Side-chain swaps in a minibinder against a BRCT domain-containing protein

The target is a BRCT domain-containing protein from Coprobacillaceae.

Target sequence: MNIYPFAFDEIFDIDLTGKFVVTGLFTSMRRSDVVHYIYSHGGTVLSAPTRATDYLIVGGEKSKTWKYGQYGTKIRKGLDLREKDEKILIISEEDFMRCIGG

Starting binder sequence: PTLDEMIAKYDIDNLPPSLEADLYVAEELADEYFYLLEKGMSKDDAVNAIFDIFRKAGTKISKDVRNAIFDKARNGITKRGMMQVFLALIAQ

Folding the sequences together gives this model.
């Protein structure tokens, strides 16, 4: 179930050699493990979304440990880029895990 | 304790799993600080905006620690530096 006020892009394939941004708390594995997985498969992880970013992966946990806002600046930047028709795909942790797990 | 002493308690490159969520929040706050600067806010105003977030969450920050944070911001703090500051405030 999507807990965010925006729609995720639907994907069925993922290019792990691409440029990624990861944000939020993950339920399936630690964010550091996601980052290592991407690097071990030839991808790179950027510190923030840019026009070069292929994927923004958003963890399934939002605000359960902190009550300061709806979502952070990485998501806002990703949404701004998507609004401008940049290539970035904003994907859920669930879809990411499905793509890599088979 | 001083801000530098508070920061020294944590190695953000080697945190125990119990602090992973706190580090995520520290990163979000650091991102917010630099986003506010990007939108044209002064360093002092951006720091005050983050202090308002801590105040609303019930986190007390001493005057000496607040002043030290202003000084670090005025001297050109990095994102990593702000993550260290905010993690120390969250985890205390």
């Amino acid at each position: 179930m999507n807990i965010y006020p925006f729609a995720f892009d639907e994907i069925f394939d993922i290019d792990l050699t691409g440029k990624f941004v990861v944000t939020g708390l993950f339920t399936s594995m630690r964010r550091s493990d996601v980052v290592h997985y991407i690097y071990s498969h030839g991808g790179t992880v950027l510190s923030a979304p840019t026009r070069a970013t292929d994927y923004l992966i958003v963890g399934g946990e939002k605000s359960k440990t902190w009550k300061y806002g709806q979502y952070g600046t990485k998501i806002r930047k990703g949404l701004d880029l998507r609004e401008k028709d940049e290539k970035i795909l904003i994907i859920s942790e669930e879809d990411f895990m499905r793509c890599i797990g088979g | 304790p001083t801000l530098d002493e508070m920061i020294a308690k944590y190695d953000i490159d080697n945190l125990p799993p119990s602090l992973e969520a706190d580090l995520y929040v520290a990163e979000e706050l650091a991102d917010e600080y630099f986003y506010l600067l990007e939108k044209g806010m002064s360093k002092d105003d951006a720091v005050n905006a983050i202090f308002d977030i801590f105040r609303k969450a019930g986190t007390k920050i001493s005057k000496d620690v607040r002043n030290a944070i202003f000084d670090k911001a005025r001297n050109g703090i990095t994102k990593r530096g702000m993550m260290q500051v905010f993690l120390a405030l969250i985890a205390q």

All structures and effects described here are computed predictions, and none has been confirmed by experiment.

Step 1. The binder swaps Asp31Ser and Phe54His are together predicted to be deleterious. In the starting design, Asp31 only grazes target Thr73 and Lys74, and Phe54, in a loop, grazes target Tyr68. The variant cannot be placed reliably on the target. Removing a negative charge near a lysine may matter, but such faint contacts explain little. The starting design remains the current lead.

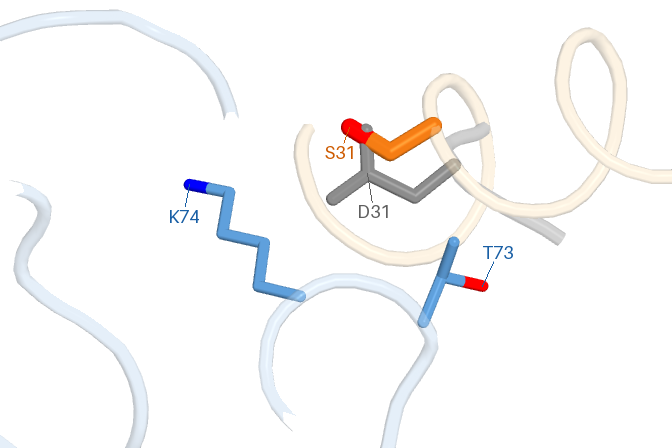
Asp31Ser beside target Thr73 and Lys74, with the old side chain in gray, the new one in orange and target residues in blue. Dashes in these pictures mark polar contacts in a single prediction; the text counts only contacts that most of the models share.

Step 2. With Ala21Asn and Asp22Asn, the modelled interaction gets stronger. Both sit in the binder's second helix, which provides most of the interface. Ala21 rests against target Leu25 and Thr65, whereas Asn21 keeps only Leu25; position 22 has no lasting contact in either form. Elsewhere, binder Lys79 no longer lies close to target Lys74. Relief of that repulsion may contribute, though neither swap can be credited alone. Both enter the current lead.

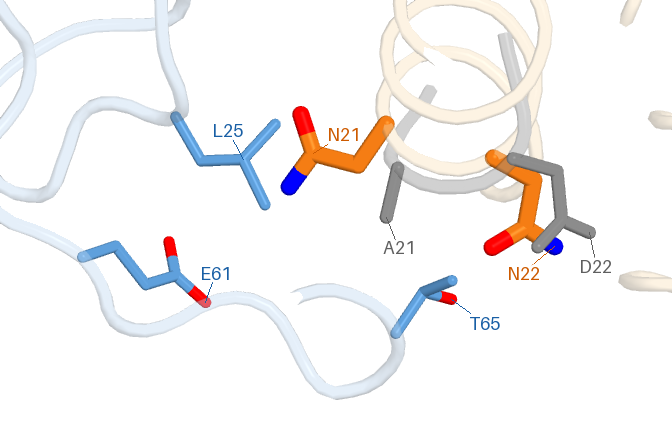
Ala21Asn and Asp22Asn with target Leu25, Glu61 and Thr65.

Step 3. Glu20Asp, Tyr35Glu and Ala57Met are predicted to be very harmful. In the current lead, Glu20 forms a salt bridge with target Arg30, Tyr35 lies against target Thr73, and Ala57, in the fourth helix, brushes target Lys64 and Thr65. No dependable complex emerges for the variant. Aspartate may be too short to reach the arginine, and glutamate lacks the broad packing face of a tyrosine ring. The swaps are dropped.

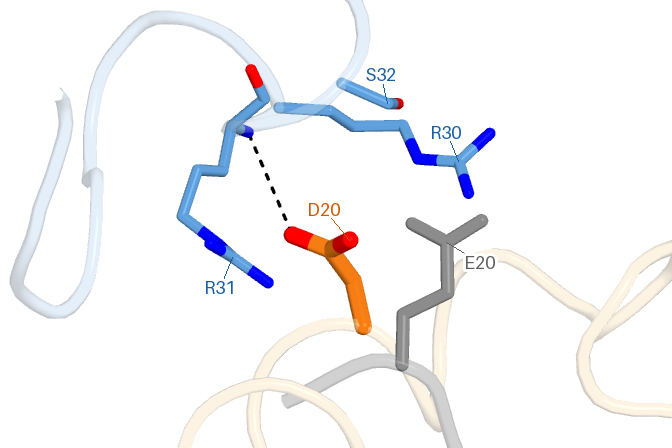
Glu20Asp near target Arg30, Arg31 and Ser32.

Step 4. Predicted affinity is much lower with Tyr24Phe, Glu28Leu and Lys56Pro. Binder Tyr24 lies across target Leu25 and Arg31, Glu28 touches and hydrogen-bonds to target Trp66, and Lys56 skims target Lys67. The variant's position is uncertain, and there are several possible causes: leucine cannot make the hydrogen bond, phenylalanine lacks the hydroxyl, and proline may distort the fourth helix. The current lead stands.

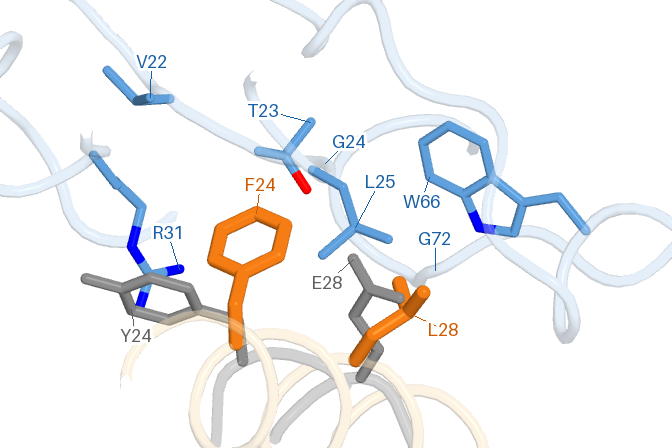
Tyr24Phe and Glu28Leu among target residues including Thr23, Leu25, Arg31 and Trp66.

Step 5. The pair Phe54Trp and Thr59Arg is predicted to be neutral. Neither ring at binder position 54 makes steady contact with the target. Thr59, in the fourth helix, makes none either, and the longer arginine only just reaches target Thr65. Extra bulk at the margin seems to add little when it finds no firm partner. Neither swap is kept.

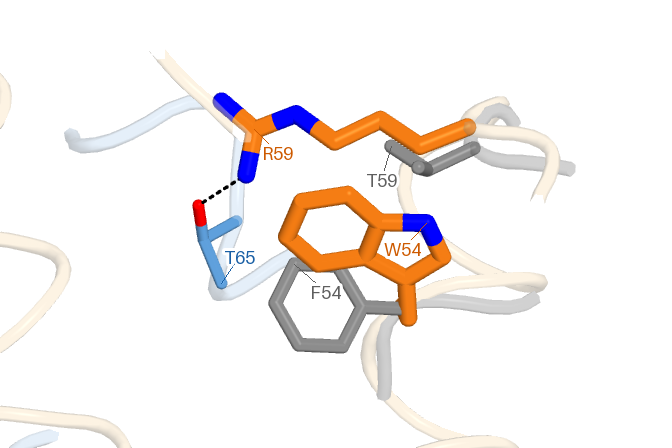
Thr59Arg and Phe54Trp, with target Thr65.

Step 6. Glu27Asp with Leu29His makes the modelled interaction weaker. Binder Glu27 forms salt bridges with both target Arg31 and Lys74, while Leu29 sits against target Thr65. The variant has no trustworthy placement. A shorter acid may fail to span the two basic groups, or a polar ring may substitute poorly for leucine. The current lead is unchanged.

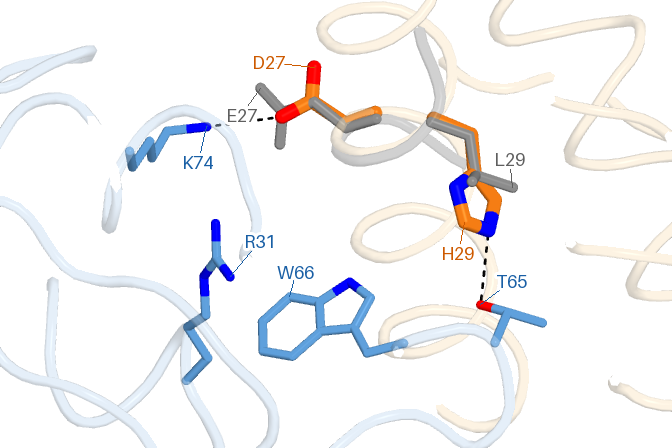
Glu27Asp and Leu29His with target Arg31, Thr65, Trp66 and Lys74.

Step 7. Together, Asn21His, Glu28Asp and Tyr35Glu are predicted to be severely damaging. They alter the binder residues that meet target Leu25, Trp66 and Thr73, respectively, and the variant finds no clear way to dock. Tyr35Glu also appears in step 3, which casts suspicion on losing the ring, but it has companions both times. All three are set aside.

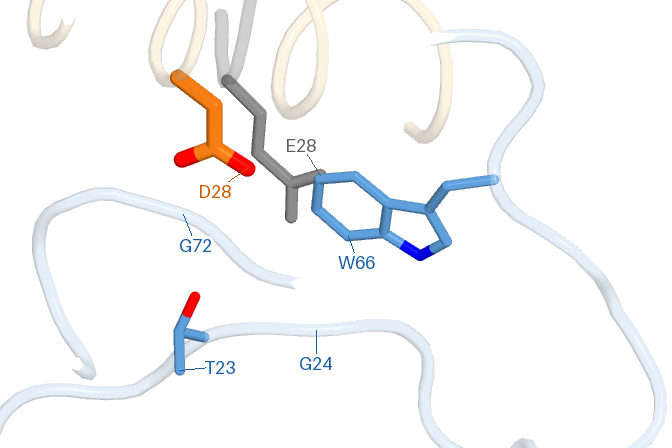
Glu28Asp near target Thr23, Gly24, Trp66 and Gly72.

Step 8. Pro17Ser, Glu20Gln and Glu28Gln lower predicted affinity sharply. Binder Pro17 leans on target Arg30, Glu20 pairs with the same arginine, and Glu28 hydrogen-bonds to target Trp66. How the variant would sit is unresolved. Glutamine keeps the length of glutamate but not its charge, so losing two acids against this basic surface is a plausible cause. None is carried forward.

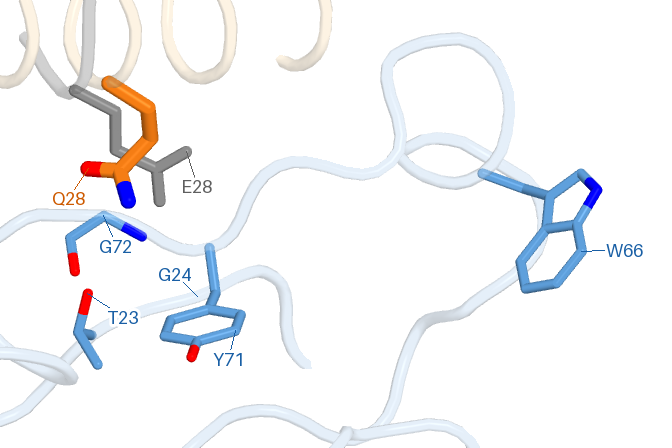
Glu28Gln with target Thr23, Gly24, Trp66, Tyr71 and Gly72.

Step 9. The combination of Glu28Asp, Glu32Asp and Asn67Asp is predicted to be beneficial. The binder shifts on the target. Both old glutamates touch target Trp66, and Glu32 also pairs with target Arg76. In their place, Asp28 nestles against target Thr23, hydrogen-bonds to it and to the Gly24 backbone, and forms salt bridges with Arg31 and Lys74. Asp32 rests on target Thr73, bonding to both its side chain and its backbone. Asp67, in the fifth helix, stays clear of the target, as the asparagine does. In the new arrangement, binder Tyr24 hydrogen-bonds to target Ser32 and binder Asp31 meets target Ser47, although Glu27 loses its bridge to target Lys74. The shorter acids appear to fit a richer polar network. Since Glu28Asp is also part of the damaging set in step 7, context evidently matters. This variant becomes the current lead.

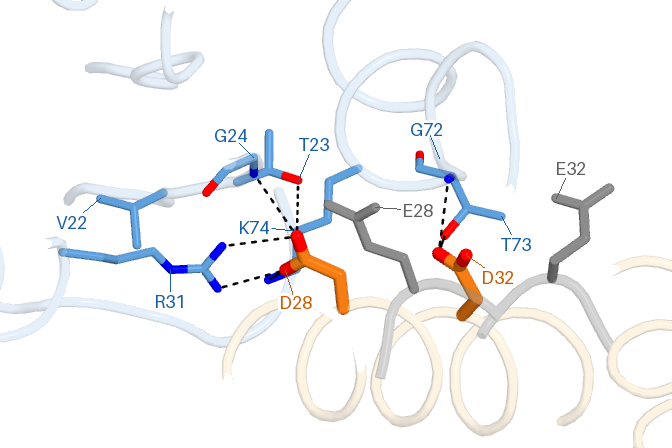
Glu28Asp and Glu32Asp with target residues including Thr23, Gly24, Arg31, Thr73 and Lys74.

Step 10. Asn22Asp, Phe54Trp and Ala57Val are predicted to be strongly deleterious. Binder Asn22 has no regular partner, but Phe54 now lies against target Tyr68, and Ala57 against target Lys67 and Tyr68. The variant cannot be positioned with confidence. Both of those side chains grow, yet with no reliable structure, crowding is only a guess. The swaps are not adopted.

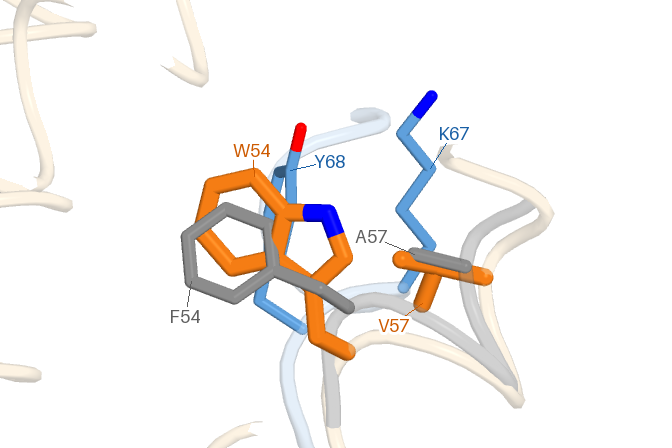
Ala57Val and Phe54Trp by target Lys67 and Tyr68, with the variant laid onto the earlier design's pose.

Step 11. With Asn22Asp, Lys39Gln and Phe54Trp, the modelled interaction gets far weaker. Binder positions 22 and 39, both in the second helix, lack steady contacts before and after, and Trp54 meets target Tyr68 as phenylalanine does. Binder Glu20 gains a hydrogen bond to target Ser32, while Tyr24 loses one to that serine and Asp31 leaves target Ser47. These modest changes do not account for so large a drop. The current lead holds.

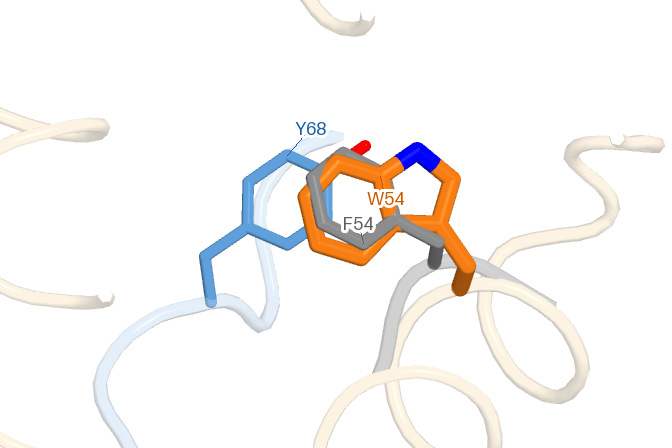
Phe54Trp beside target Tyr68, with the old binder laid onto the new pose.

Step 12. Predicted affinity falls steeply with Glu27Trp, Asp28Leu and Ile53Leu. Binder Glu27 pairs with target Arg31, Asp28 ties together target Thr23, Gly24, Arg31 and Lys74, and Ile53, in the third helix, touches target Tyr68. No credible docking results. Hydrophobic replacements for the two acids would probably leave charged and hydrogen-bonding groups on the target without partners. The variant is discarded.

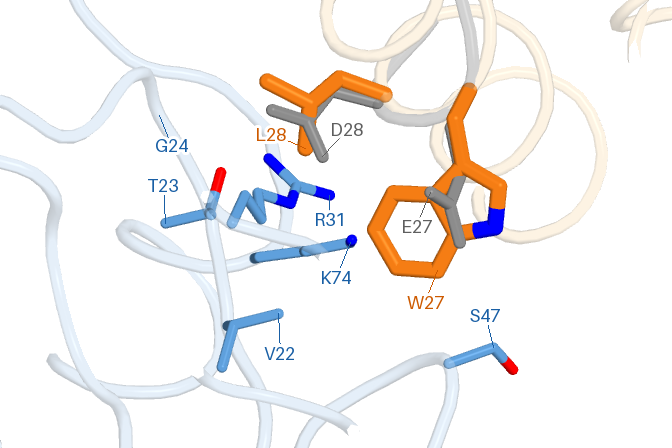
Asp28Leu and Glu27Trp near target Thr23, Gly24, Arg31, Ser47 and Lys74, with the variant laid onto the earlier design's pose.

Step 13. Asp28Asn, Asp31Thr and Asp32Leu are predicted to be highly damaging. Binder Asp28 and Asp31 both form salt bridges with target Lys74, and Asp32 hydrogen-bonds to target Thr73. The variant's binding mode is undefined. Asparagine can still form hydrogen bonds, but three negative charges vanish at once, which probably undoes the polar core of the interface. The current lead keeps its aspartates.

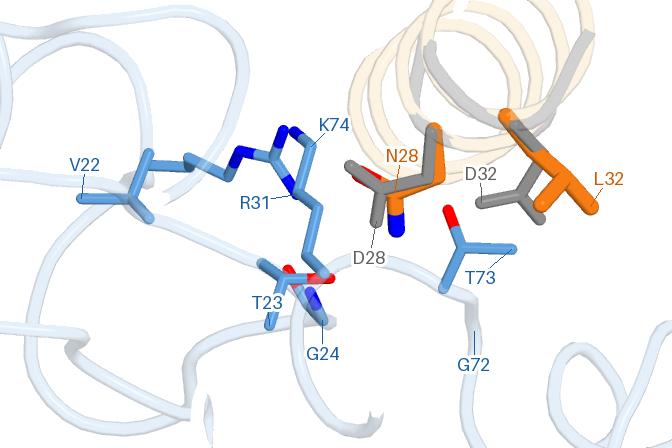
Asp28Asn and Asp32Leu near target Thr23, Arg31, Thr73 and Lys74, with the variant laid onto the earlier design's pose.

Step 14. Lys39Gln, Phe54Trp and Ala57Val are predicted to be advantageous. Binder position 39 stays off the target, and Trp54 and Val57 give up their predecessors' contacts around target Lys67 and Tyr68. Binder Ile90 also leaves that tyrosine, while Asp32 gains contact with target Gly72 and Leu36 with target Thr73. A closer seating of the second helix may compensate. The poorly performing sets in steps 10 and 11 each share two of these swaps but have Asp22 in place of the third, so the result seems to depend on the combination. All three join the current lead.

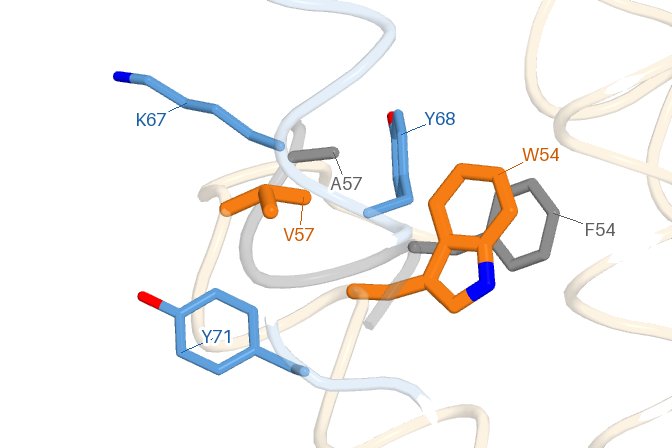
Ala57Val and Phe54Trp with target Lys67, Tyr68 and Tyr71.

Step 15. The modelled interaction becomes much weaker with Glu20Gln, Asn21Asp and Asp28Glu. Binder Glu20 bridges to target Arg30, Asn21 lies on target Leu25, and Asp28 holds the network around target Thr23. The variant settles into no convincing orientation. It removes a charge from a salt bridge, places one beside a leucine and lengthens a closely fitted acid, any of which could be costly. The current lead is retained.

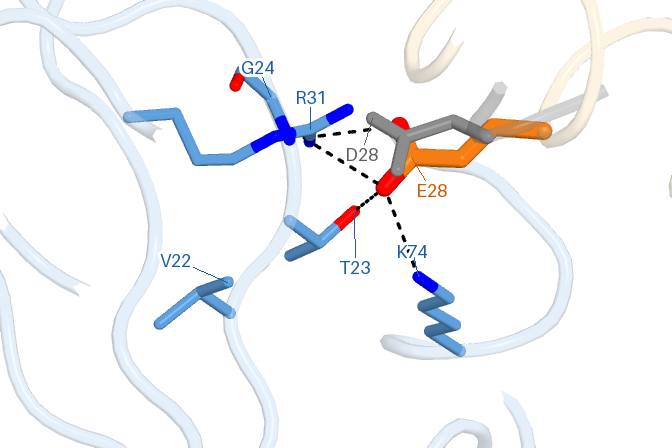
Asp28Glu with target Val22, Thr23, Gly24, Arg31 and Lys74.

Step 16. Val25Lys and Ile53Leu are predicted to be harmful. Binder Val25 sits against target Leu25 and Thr65, and lysine preserves only the leucine contact. Ile53 has no steady partner here, while Leu53 brushes target Thr65, Gln70, Tyr71 and Arg76. A flexible cation probably suits a hydrophobic spot on a basic surface less well than valine, though the swaps are not separated. Neither is kept.

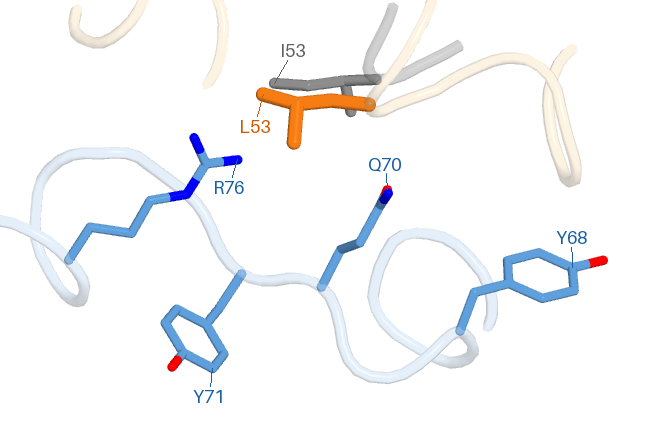
Ile53Leu near target Tyr68, Gln70, Tyr71 and Arg76.

Step 17. Predicted affinity is higher with Asn22Asp, Leu29Ile and Ala49Ser. Asp22, restoring the starting residue, just grazes target Tyr68, where Asn22 has no steady contact. Binder position 29 and position 49, in the third helix, have none before or after. Binder Trp54 gains contact with target Gly72, and Leu36 loses target Thr73. The contacts offer no clear explanation, but Asp22 is evidently acceptable in this background. The variant becomes the current lead.

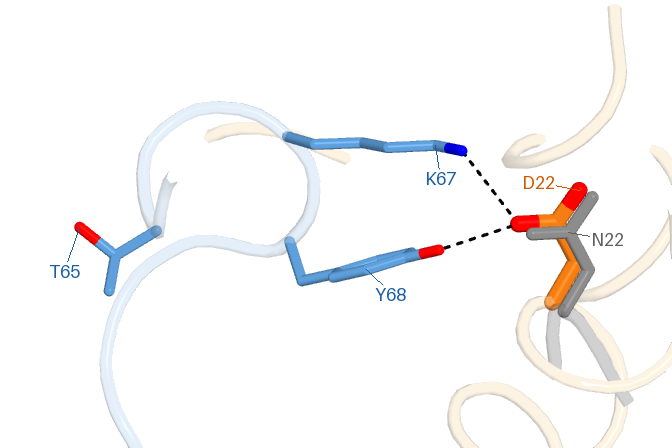
Asn22Asp near target Thr65, Lys67 and Tyr68.

The design from step 17 is the best overall, with a confidently modelled interface and a predicted interaction far stronger than at the start. It carries Ala21Asn, Glu28Asp, Leu29Ile, Glu32Asp, Lys39Gln, Ala49Ser, Phe54Trp, Ala57Val and Asn67Asp.

Final binder sequence: PTLDEMIAKYDIDNLPPSLENDLYVAEDIADDYFYLLEQGMSKDDAVNSIFDIWRKVGTKISKDVRDAIFDKARNGITKRGMMQVFLALIAQ

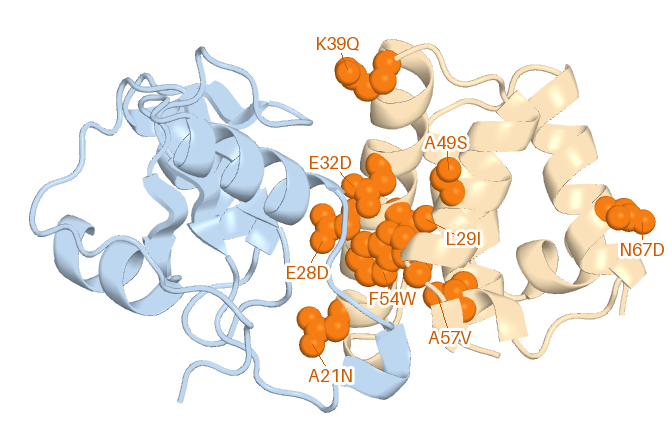
The whole final complex, with the target in pale blue, the binder in pale orange and side chains that differ from the start as orange spheres.

Against this target, the predictions favor a helix with an acidic face. Longer glutamates at binder positions 20 and 27 reach target Arg30 and Arg31. Shorter aspartates fill the center: Asp28 engages target Thr23, Gly24, Arg31 and Lys74, Asp31 pairs with target Lys74, and Asp32 hydrogen-bonds to target Thr73.

Uncharged side chains surround these acids. Binder Asn21, Tyr24 and Val25 cover target Leu25, with Tyr24 also bonding to the target Ser32 backbone. Binder Tyr35 lies over target Ala48, Thr73 and Lys77, while Val25, Trp54 and Ile90 gather around target Tyr68.

The predictions disfavor variants that neutralize or resize the acids of this final set, or that put a charge at binder position 21, 25 or 35. Because every step combines swaps, these preferences are inferences, and at peripheral positions such as 22, 54 and 57 the predicted outcome varies with the rest of the sequence.